Substitutions in a minibinder against a LytR/AlgR response regulator

The target is a response regulator of the LytR/AlgR family from Paenibacillaceae.

Target sequence: MRFPVTRDPGNFSEVIDLDLRDVDYIETHPSGYVVFHVKDEVYYPVIPKLSVLEMHLEELGFLRLDRTNLSNIGKIRHFDEERSLVFFSDNATKSSKFSTVSSRMKKILRDRLAGKK

Starting binder sequence: MKKLSKEEIKALKKELKKVIKEMEDKGEFGKEEKDKLLSLLKKYPDPEDAAVMFNFAARRSGKIKPSHRVRLLKVLNRLFHQIPKEEVIKLIE

Structure prediction before any mutation:
Amino acid sequence: MRFPVTRDPGNFSEVIDLDLRDVDYIETHPSGYVVFHVKDEVYYPVIPKLSVLEMHLEELGFLRLDRTNLSNIGKIRHFDEERSLVFFSDNATKSSKFSTVSSRMKKILRDRLAGKK
Amino acid sequence: MKKLSKEEIKALKKELKKVIKEMEDKGEFGKEEKDKLLSLLKKYPDPEDAAVMFNFAARRSGKIKPSHRVRLLKVLNRLFHQIPKEEVIKLIE
């Protein structure tokens, strides 16, 4: 499942057809700002509208863990329950990317991760 | 999305017509593809939702090569923020 993105938030650069299965998490903002995180790279969707897209992302295993993110459950490597953070790499450092988990979503995420394997 | 100048909007309209013509000339965009895009634009009140749906429909069919699909979607989305959806529909028809 592919979606048009660019390397800059203004969408001036060349458009790339990104495979959404490669995305670790999507950073969202009330203003409509949207960032796709793939390992240490960021991409900006040409169409930053998540309503219909979110349904397709759910089919790929994305789950909204907090108001600020849609996270690819299959790519979560570690869930730090005490800090309410998920990481997408092994051996996380202070520079490692993460997404946040709301208190409501902790139980749901725990259940999803337990059933994932 | 910021407001564009009248000259910039005119350039976007030209780009939309250009990419459609390039696709038509290569057999990538005929009556079926045009009718699908127009039907989605009429079905979804928010034209950005129609564009997302068209992205996946076009990807599934495979008739439009990726570089044309992404270029079309970029110019459509920019126009949706500047002019009424009905005006964009007329440019496609």

All structures and binding outcomes here are computer predictions, not measurements.

With the starting binder as parent, what happens on changing Phe56 to Met?

Prediction: Computed binding drops sharply. The parent's ring, on helix 3, lies against target Met1, Phe3, Leu53 and His56, while the mutant cannot be placed reliably. Flexible methionine probably fills this largely hydrophobic patch less well.

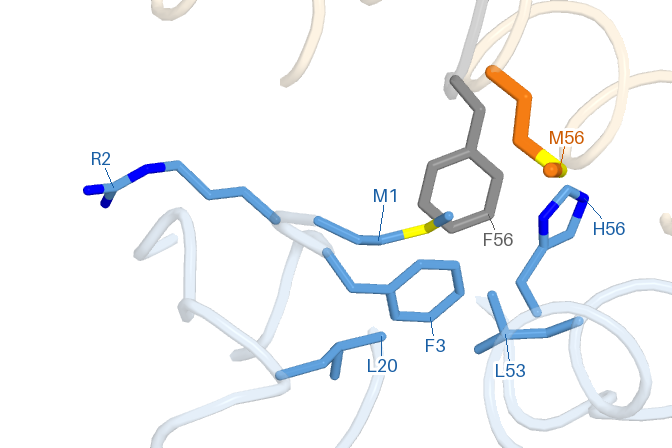
Phe56 to Met, with the old side chain gray, the new one orange, and target residues including Phe3, Leu53 and His56 blue. Throughout, dashed lines are the polar contacts of just the one model drawn; some don't hold up in repeat predictions, and the text doesn't count them.

What about binder Asn77 to Leu, on helix 4?

Prediction: The mutant comes out behind. Asn77 hydrogen-bonds to the backbone of target Val46 and touches Ile47 beside it. Leucine cannot make that bond, though no dependable structure shows what it does instead.

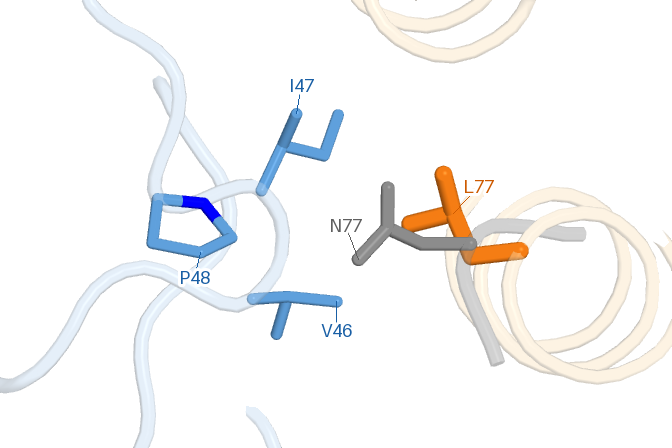
Asn77 to Leu beside target Val46, Ile47 and Pro48.

How does the binder fare with Glu48 to Leu, Asp49 to Lys and Arg69 to Lys?

Prediction: It is far less likely to bind, by the model, and its placement is uncertain. In the parent, Glu48 rests against target Ile47 and Lys49, while Asp49 and Arg69 form salt bridges with target Lys49 and Asp17, respectively. Reversing the charge opposite a lysine may cause repulsion, but the three effects cannot be separated.

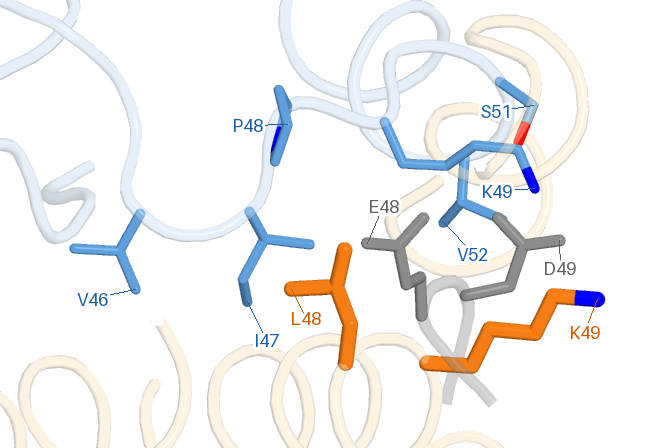
Asp49 to Lys and Glu48 to Leu, overlaid on the parent's pose near target Ile47, Lys49 and Ser51.

And binder Asn77 to Gln?

Prediction: Computed binding goes down steeply, with no clear bound arrangement. Glutamine keeps the amide, but its extra carbon may carry that group out of register with the backbone of target Val46.

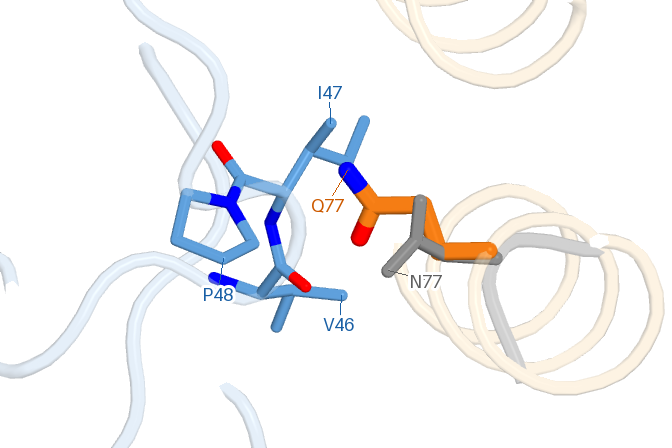
Asn77 to Gln, overlaid on the parent's pose by target Val46, Ile47 and Pro48.

What follows from binder Asp49 to Leu, Asn55 to Gln and Arg78 to Pro?

Prediction: This mutant falls far behind and has no trustworthy structure. Asp49 had bonded to target Lys49 and Ser51, Asn55 to the backbone of target Arg2, and Arg78 only grazed target Phe12. Lost polar bonds or a proline distorting helix 4 could each contribute.

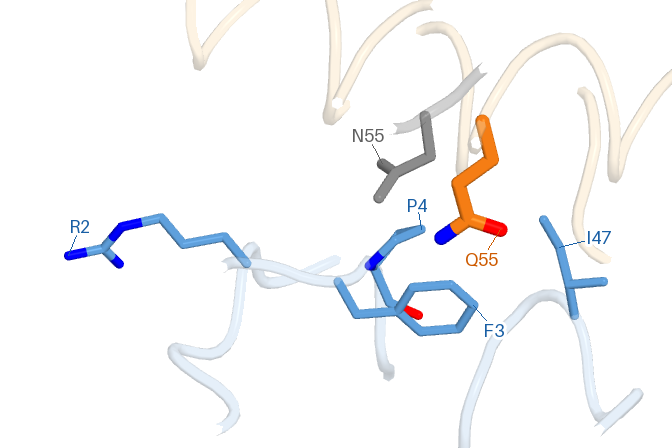
Asn55 to Gln, overlaid on the parent's pose near target Arg2, Phe3 and Pro4.

What does binder Asn55 to Met do?

Prediction: It is predicted to destabilize the complex greatly, leaving the pose unresolved. Asn55 touches target Phe3 while bonding to the target backbone at Arg2, an arrangement that a longer, nonpolar side chain probably cannot reproduce.

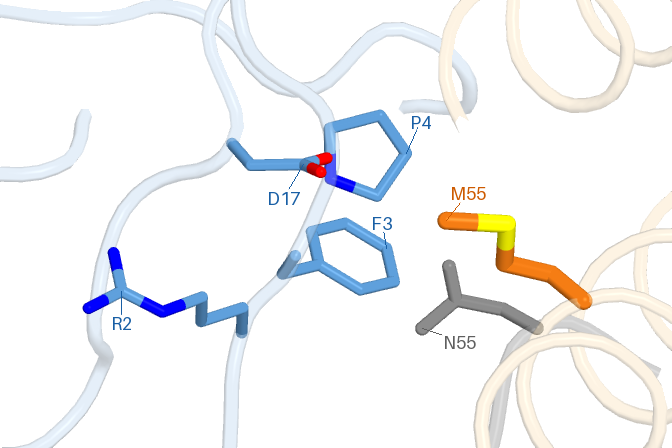
Asn55 to Met with target Arg2, Phe3, Pro4 and Asp17.

How about binder Ala51 to Leu, on helix 3?

Prediction: Computed binding goes up, and this mutant becomes the parent. Both side chains only brush target Ile47, so the contacts do not explain the gain.

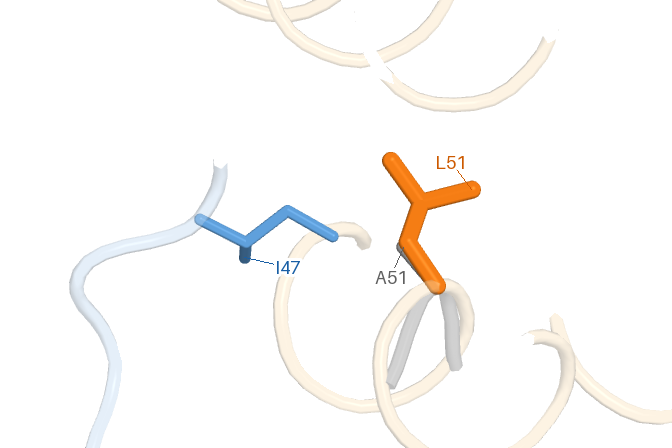
Ala51 to Leu next to target Ile47.

What comes of binder Phe56 to Ile?

Prediction: The mutant lands far behind its parent. Isoleucine still reaches target Met1 and His56 but loses target Phe3, Leu20 and Leu53. The patch seems to need the reach and broad face of the ring.

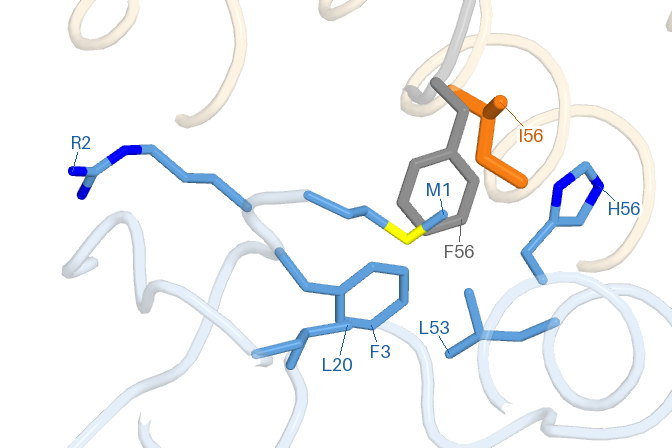
Phe56 to Ile among target Met1, Phe3, Leu20, Leu53 and His56.

What is the effect of binder Lys74 to Val, on helix 4?

Prediction: The mutant is more likely to bind, by the model, and is carried forward. Valine gives up hydrogen bonds to the target backbone at Asn11 and Ser13, keeps target Val15 and Val46, and adds target Phe12. Binder Leu51 and Arg78 also settle against target Ile47 and Phe12, respectively. A compact hydrophobic group apparently suits this nonpolar surface.

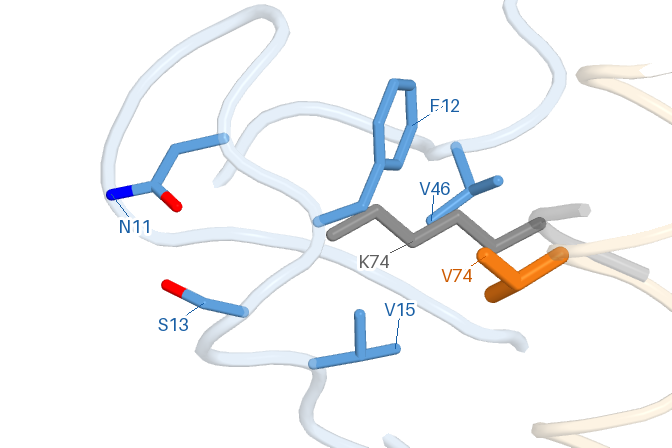
Lys74 to Val with target Asn11, Phe12, Ser13, Val15 and Val46.

What if the binder combines Met23 to Ile, Asn55 to Phe and Arg78 to Lys?

Prediction: Computed binding plunges, and no convincing complex emerges. Met23, on helix 1, had no lasting target contact, and Arg78 lay against target Phe12. Replacing the small amide of Asn55 is a plausible cause, though it is not isolated here.

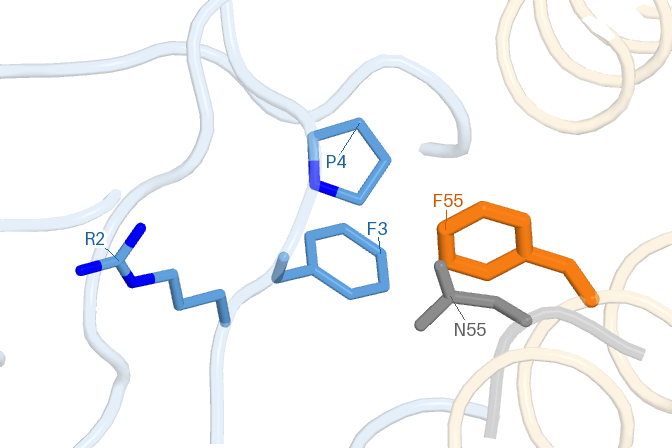
Asn55 to Phe near target Arg2, Phe3 and Pro4.

And binder Asn55 to Trp alone?

Prediction: The model finds binding much less likely. Tryptophan keeps the backbone bond to target Arg2 and the contact with target Phe3. It and binder Leu73 reach target Pro4, and binder Arg59 gains a salt bridge to target Asp17. However, binder Val70, Val74 and Asn77 lose their packing against target Asp17, Val46 and Ile47, respectively, suggesting that the bulky ring displaces helix 4.

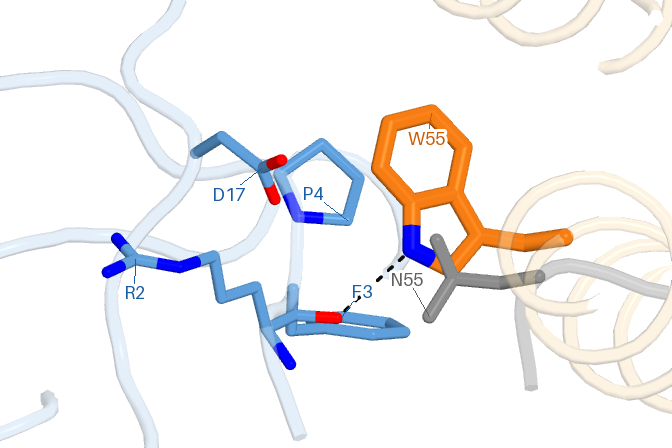
Asn55 to Trp beside target Arg2, Phe3, Pro4 and Asp17.

How do binder Asp46 to Leu, Arg69 to Ala and Leu73 to Ile fare together?

Prediction: They are predicted to destabilize the complex severely, and its geometry is uncertain. The first two remove salt bridges to target Lys49 and Asp17. That may matter more than changing Leu73, which only skims target Pro4 in this parent.

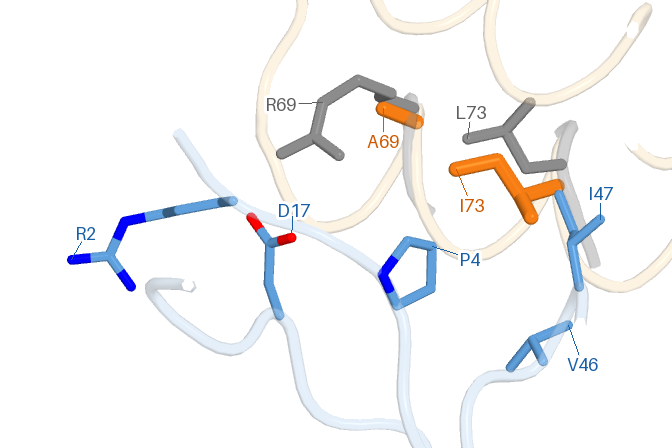
Arg69 to Ala and Leu73 to Ile, overlaid on the parent's pose near target Pro4, Asp17 and Ile47.

What about binder Met53 to Glu, on helix 3?

Prediction: Computed binding rises sharply, making this the new parent. Methionine lay against target Val52 and His56. Glutamate keeps the first contact and hydrogen-bonds to the histidine, probably a better match for that polar ring. Binder Met1 also gains contact with target Phe12.

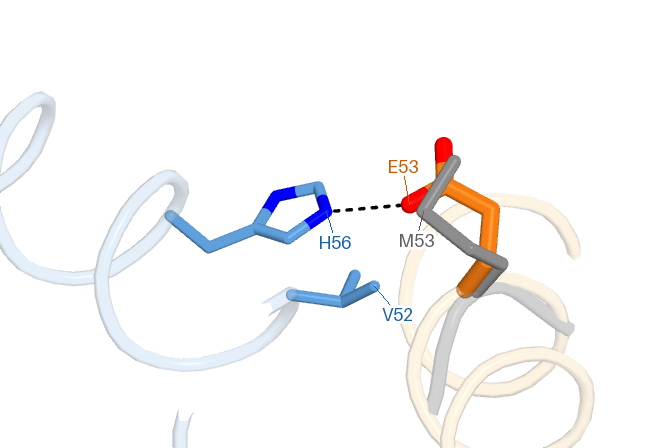
Met53 to Glu with target Val52 and His56.

What happens with binder Val52 to Phe?

Prediction: The mutant comes out far behind, with no reliable docking. The valine nestles among target Phe3, Ile47, Val52 and Leu53, where an aromatic ring is probably too large.

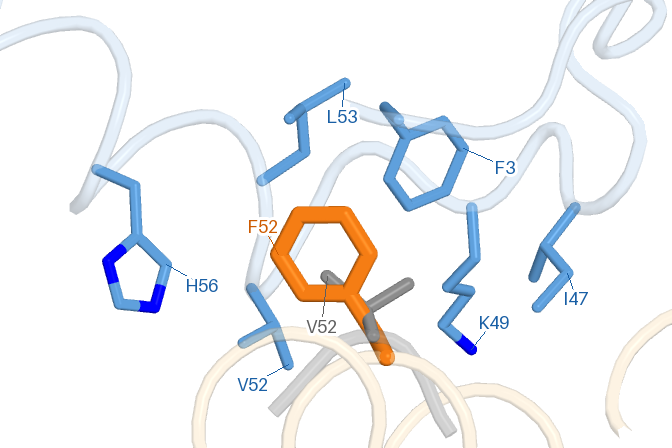
Binder Val52 to Phe among target Phe3, Ile47, Val52 and Leu53.

How does binder Glu53 to Leu compare?

Prediction: Computed binding goes far down. Leucine still touches target Val52 but loses the hydrogen bond to target His56, which supports a role for that bond. Binder Tyr44 also loses contact with target Val52.

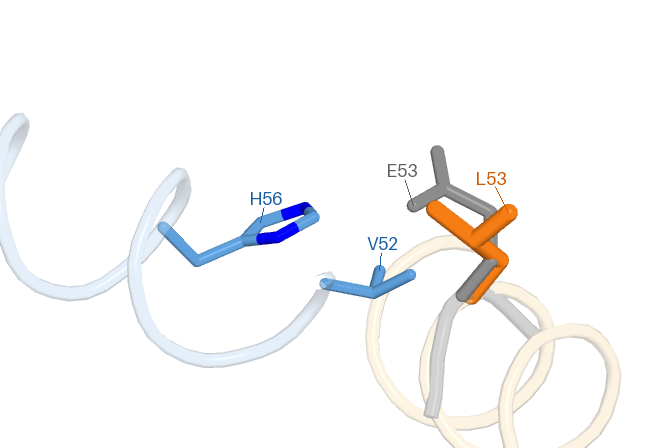
Glu53 to Leu facing target Val52 and His56.

What does binder Asp46 to Leu do by itself?

Prediction: Binding becomes far less likely, by the model, which cannot settle on a pose. This loop aspartate pairs with target Lys49, and losing the salt bridge is the likely cost.

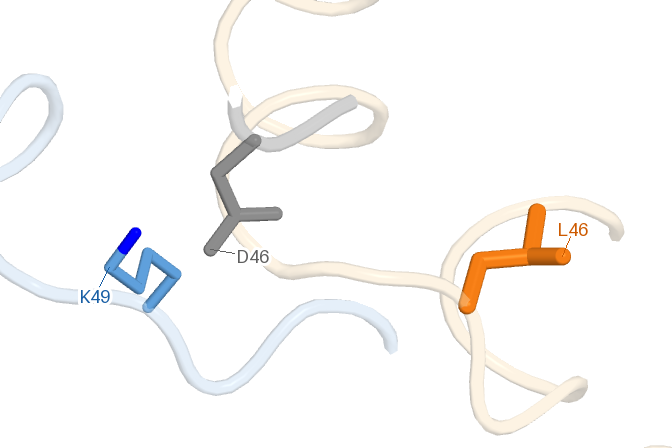
Asp46 to Leu, overlaid on the parent's pose beside target Lys49.

What of binder Tyr44 to Val, Arg59 to Lys and Arg78 to Lys?

Prediction: The mutant comes out behind. Binder Lys59 touches target Arg2, still placing like charges together, and binder Lys78 keeps target Phe12. The loop's shorter Val44 loses tyrosine's contact with target Val52, a possible but unisolated cause.

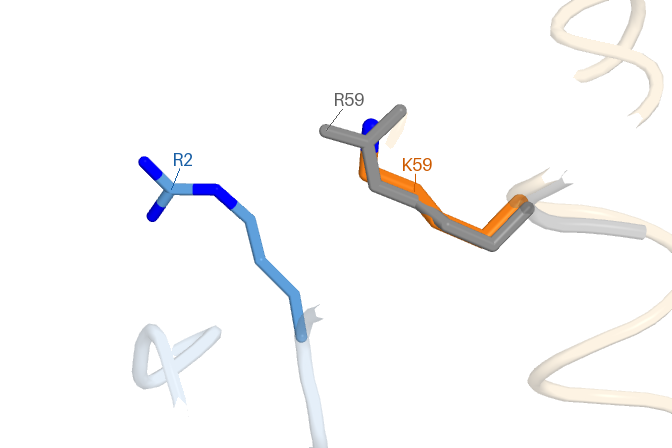
Arg59 to Lys near target Arg2.

And binder Val52 to Ile?

Prediction: Computed binding is about unchanged, so the parent keeps valine. Isoleucine holds the same hydrophobic contacts, and both it and binder Asp46 gain packing against target Lys49. The site seems to tolerate an extra carbon without rewarding it.

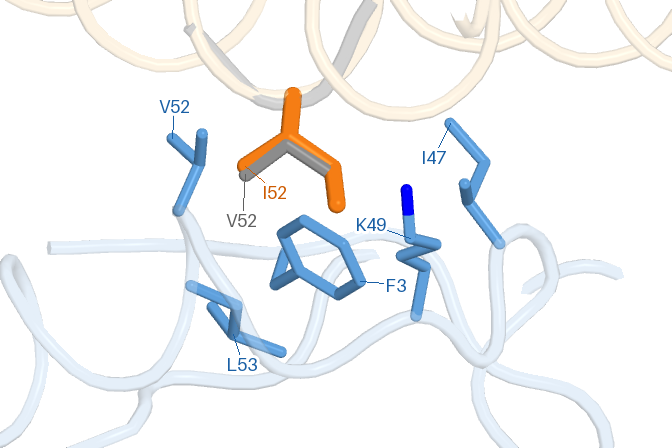
Binder Val52 to Ile among target Phe3, Ile47, Lys49, Val52 and Leu53.

What results from binder Arg59 to Val, Arg60 to Tyr and Asn77 to Phe?

Prediction: Together they are predicted to stabilize the complex, and all are kept. Val59 removes a positive charge near target Arg2, and Tyr60 makes no consistent contact where arginine grazed target His56. Phe77 trades a backbone hydrogen bond for contact with target Phe12, Val46, Ile47 and Pro48, while binder Leu73 closes onto target Pro4. Less repulsion and broader packing may both help, but no substitution can be credited alone.

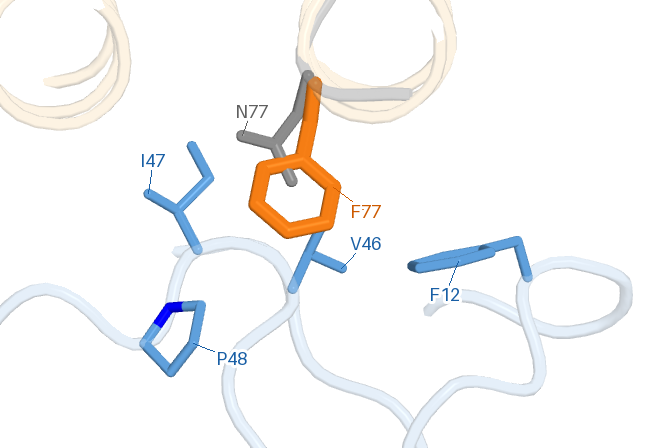
Asn77 to Phe with target Phe12, Val46, Ile47 and Pro48.

This last mutant is the best overall, far ahead of the start in the prediction. It carries Ala51 to Leu, Met53 to Glu, Arg59 to Val, Arg60 to Tyr, Lys74 to Val and Asn77 to Phe.

Final binder sequence: MKKLSKEEIKALKKELKKVIKEMEDKGEFGKEEKDKLLSLLKKYPDPEDALVEFNFAAVYSGKIKPSHRVRLLVVLFRLFHQIPKEEVIKLIE

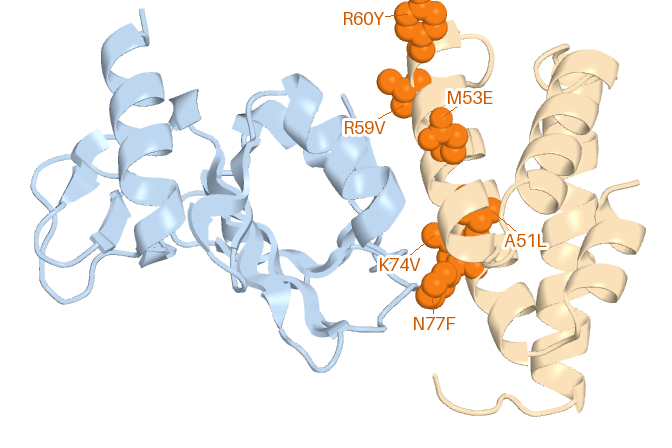
The final complex, with the target pale blue, the binder pale orange and side chains that differ from the start as orange spheres.

What does this target want from a binder?

The predictions favor a hydrophobic face on binder helices 3 and 4: Phe56 against target Phe3 and Leu53, valine or isoleucine at binder position 52, leucine at 51, and valine at 74 against target Phe12, Val15 and Val46. Binder Phe77 and an uncharged position 59 are favored as part of a combination.

Around that face, they favor binder Asp46 and Asp49 opposite target Lys49, binder Glu53 bonded to target His56, and binder Asn55 bonded to the backbone of target Arg2. Binder Arg69 pairs with target Asp17, though neither it nor Asp49 is tested alone. On the binder, the predictions argue against leucine at 46 or 53, a ring at 52, larger side chains at 55, methionine or isoleucine at 56, and leucine or glutamine at 77.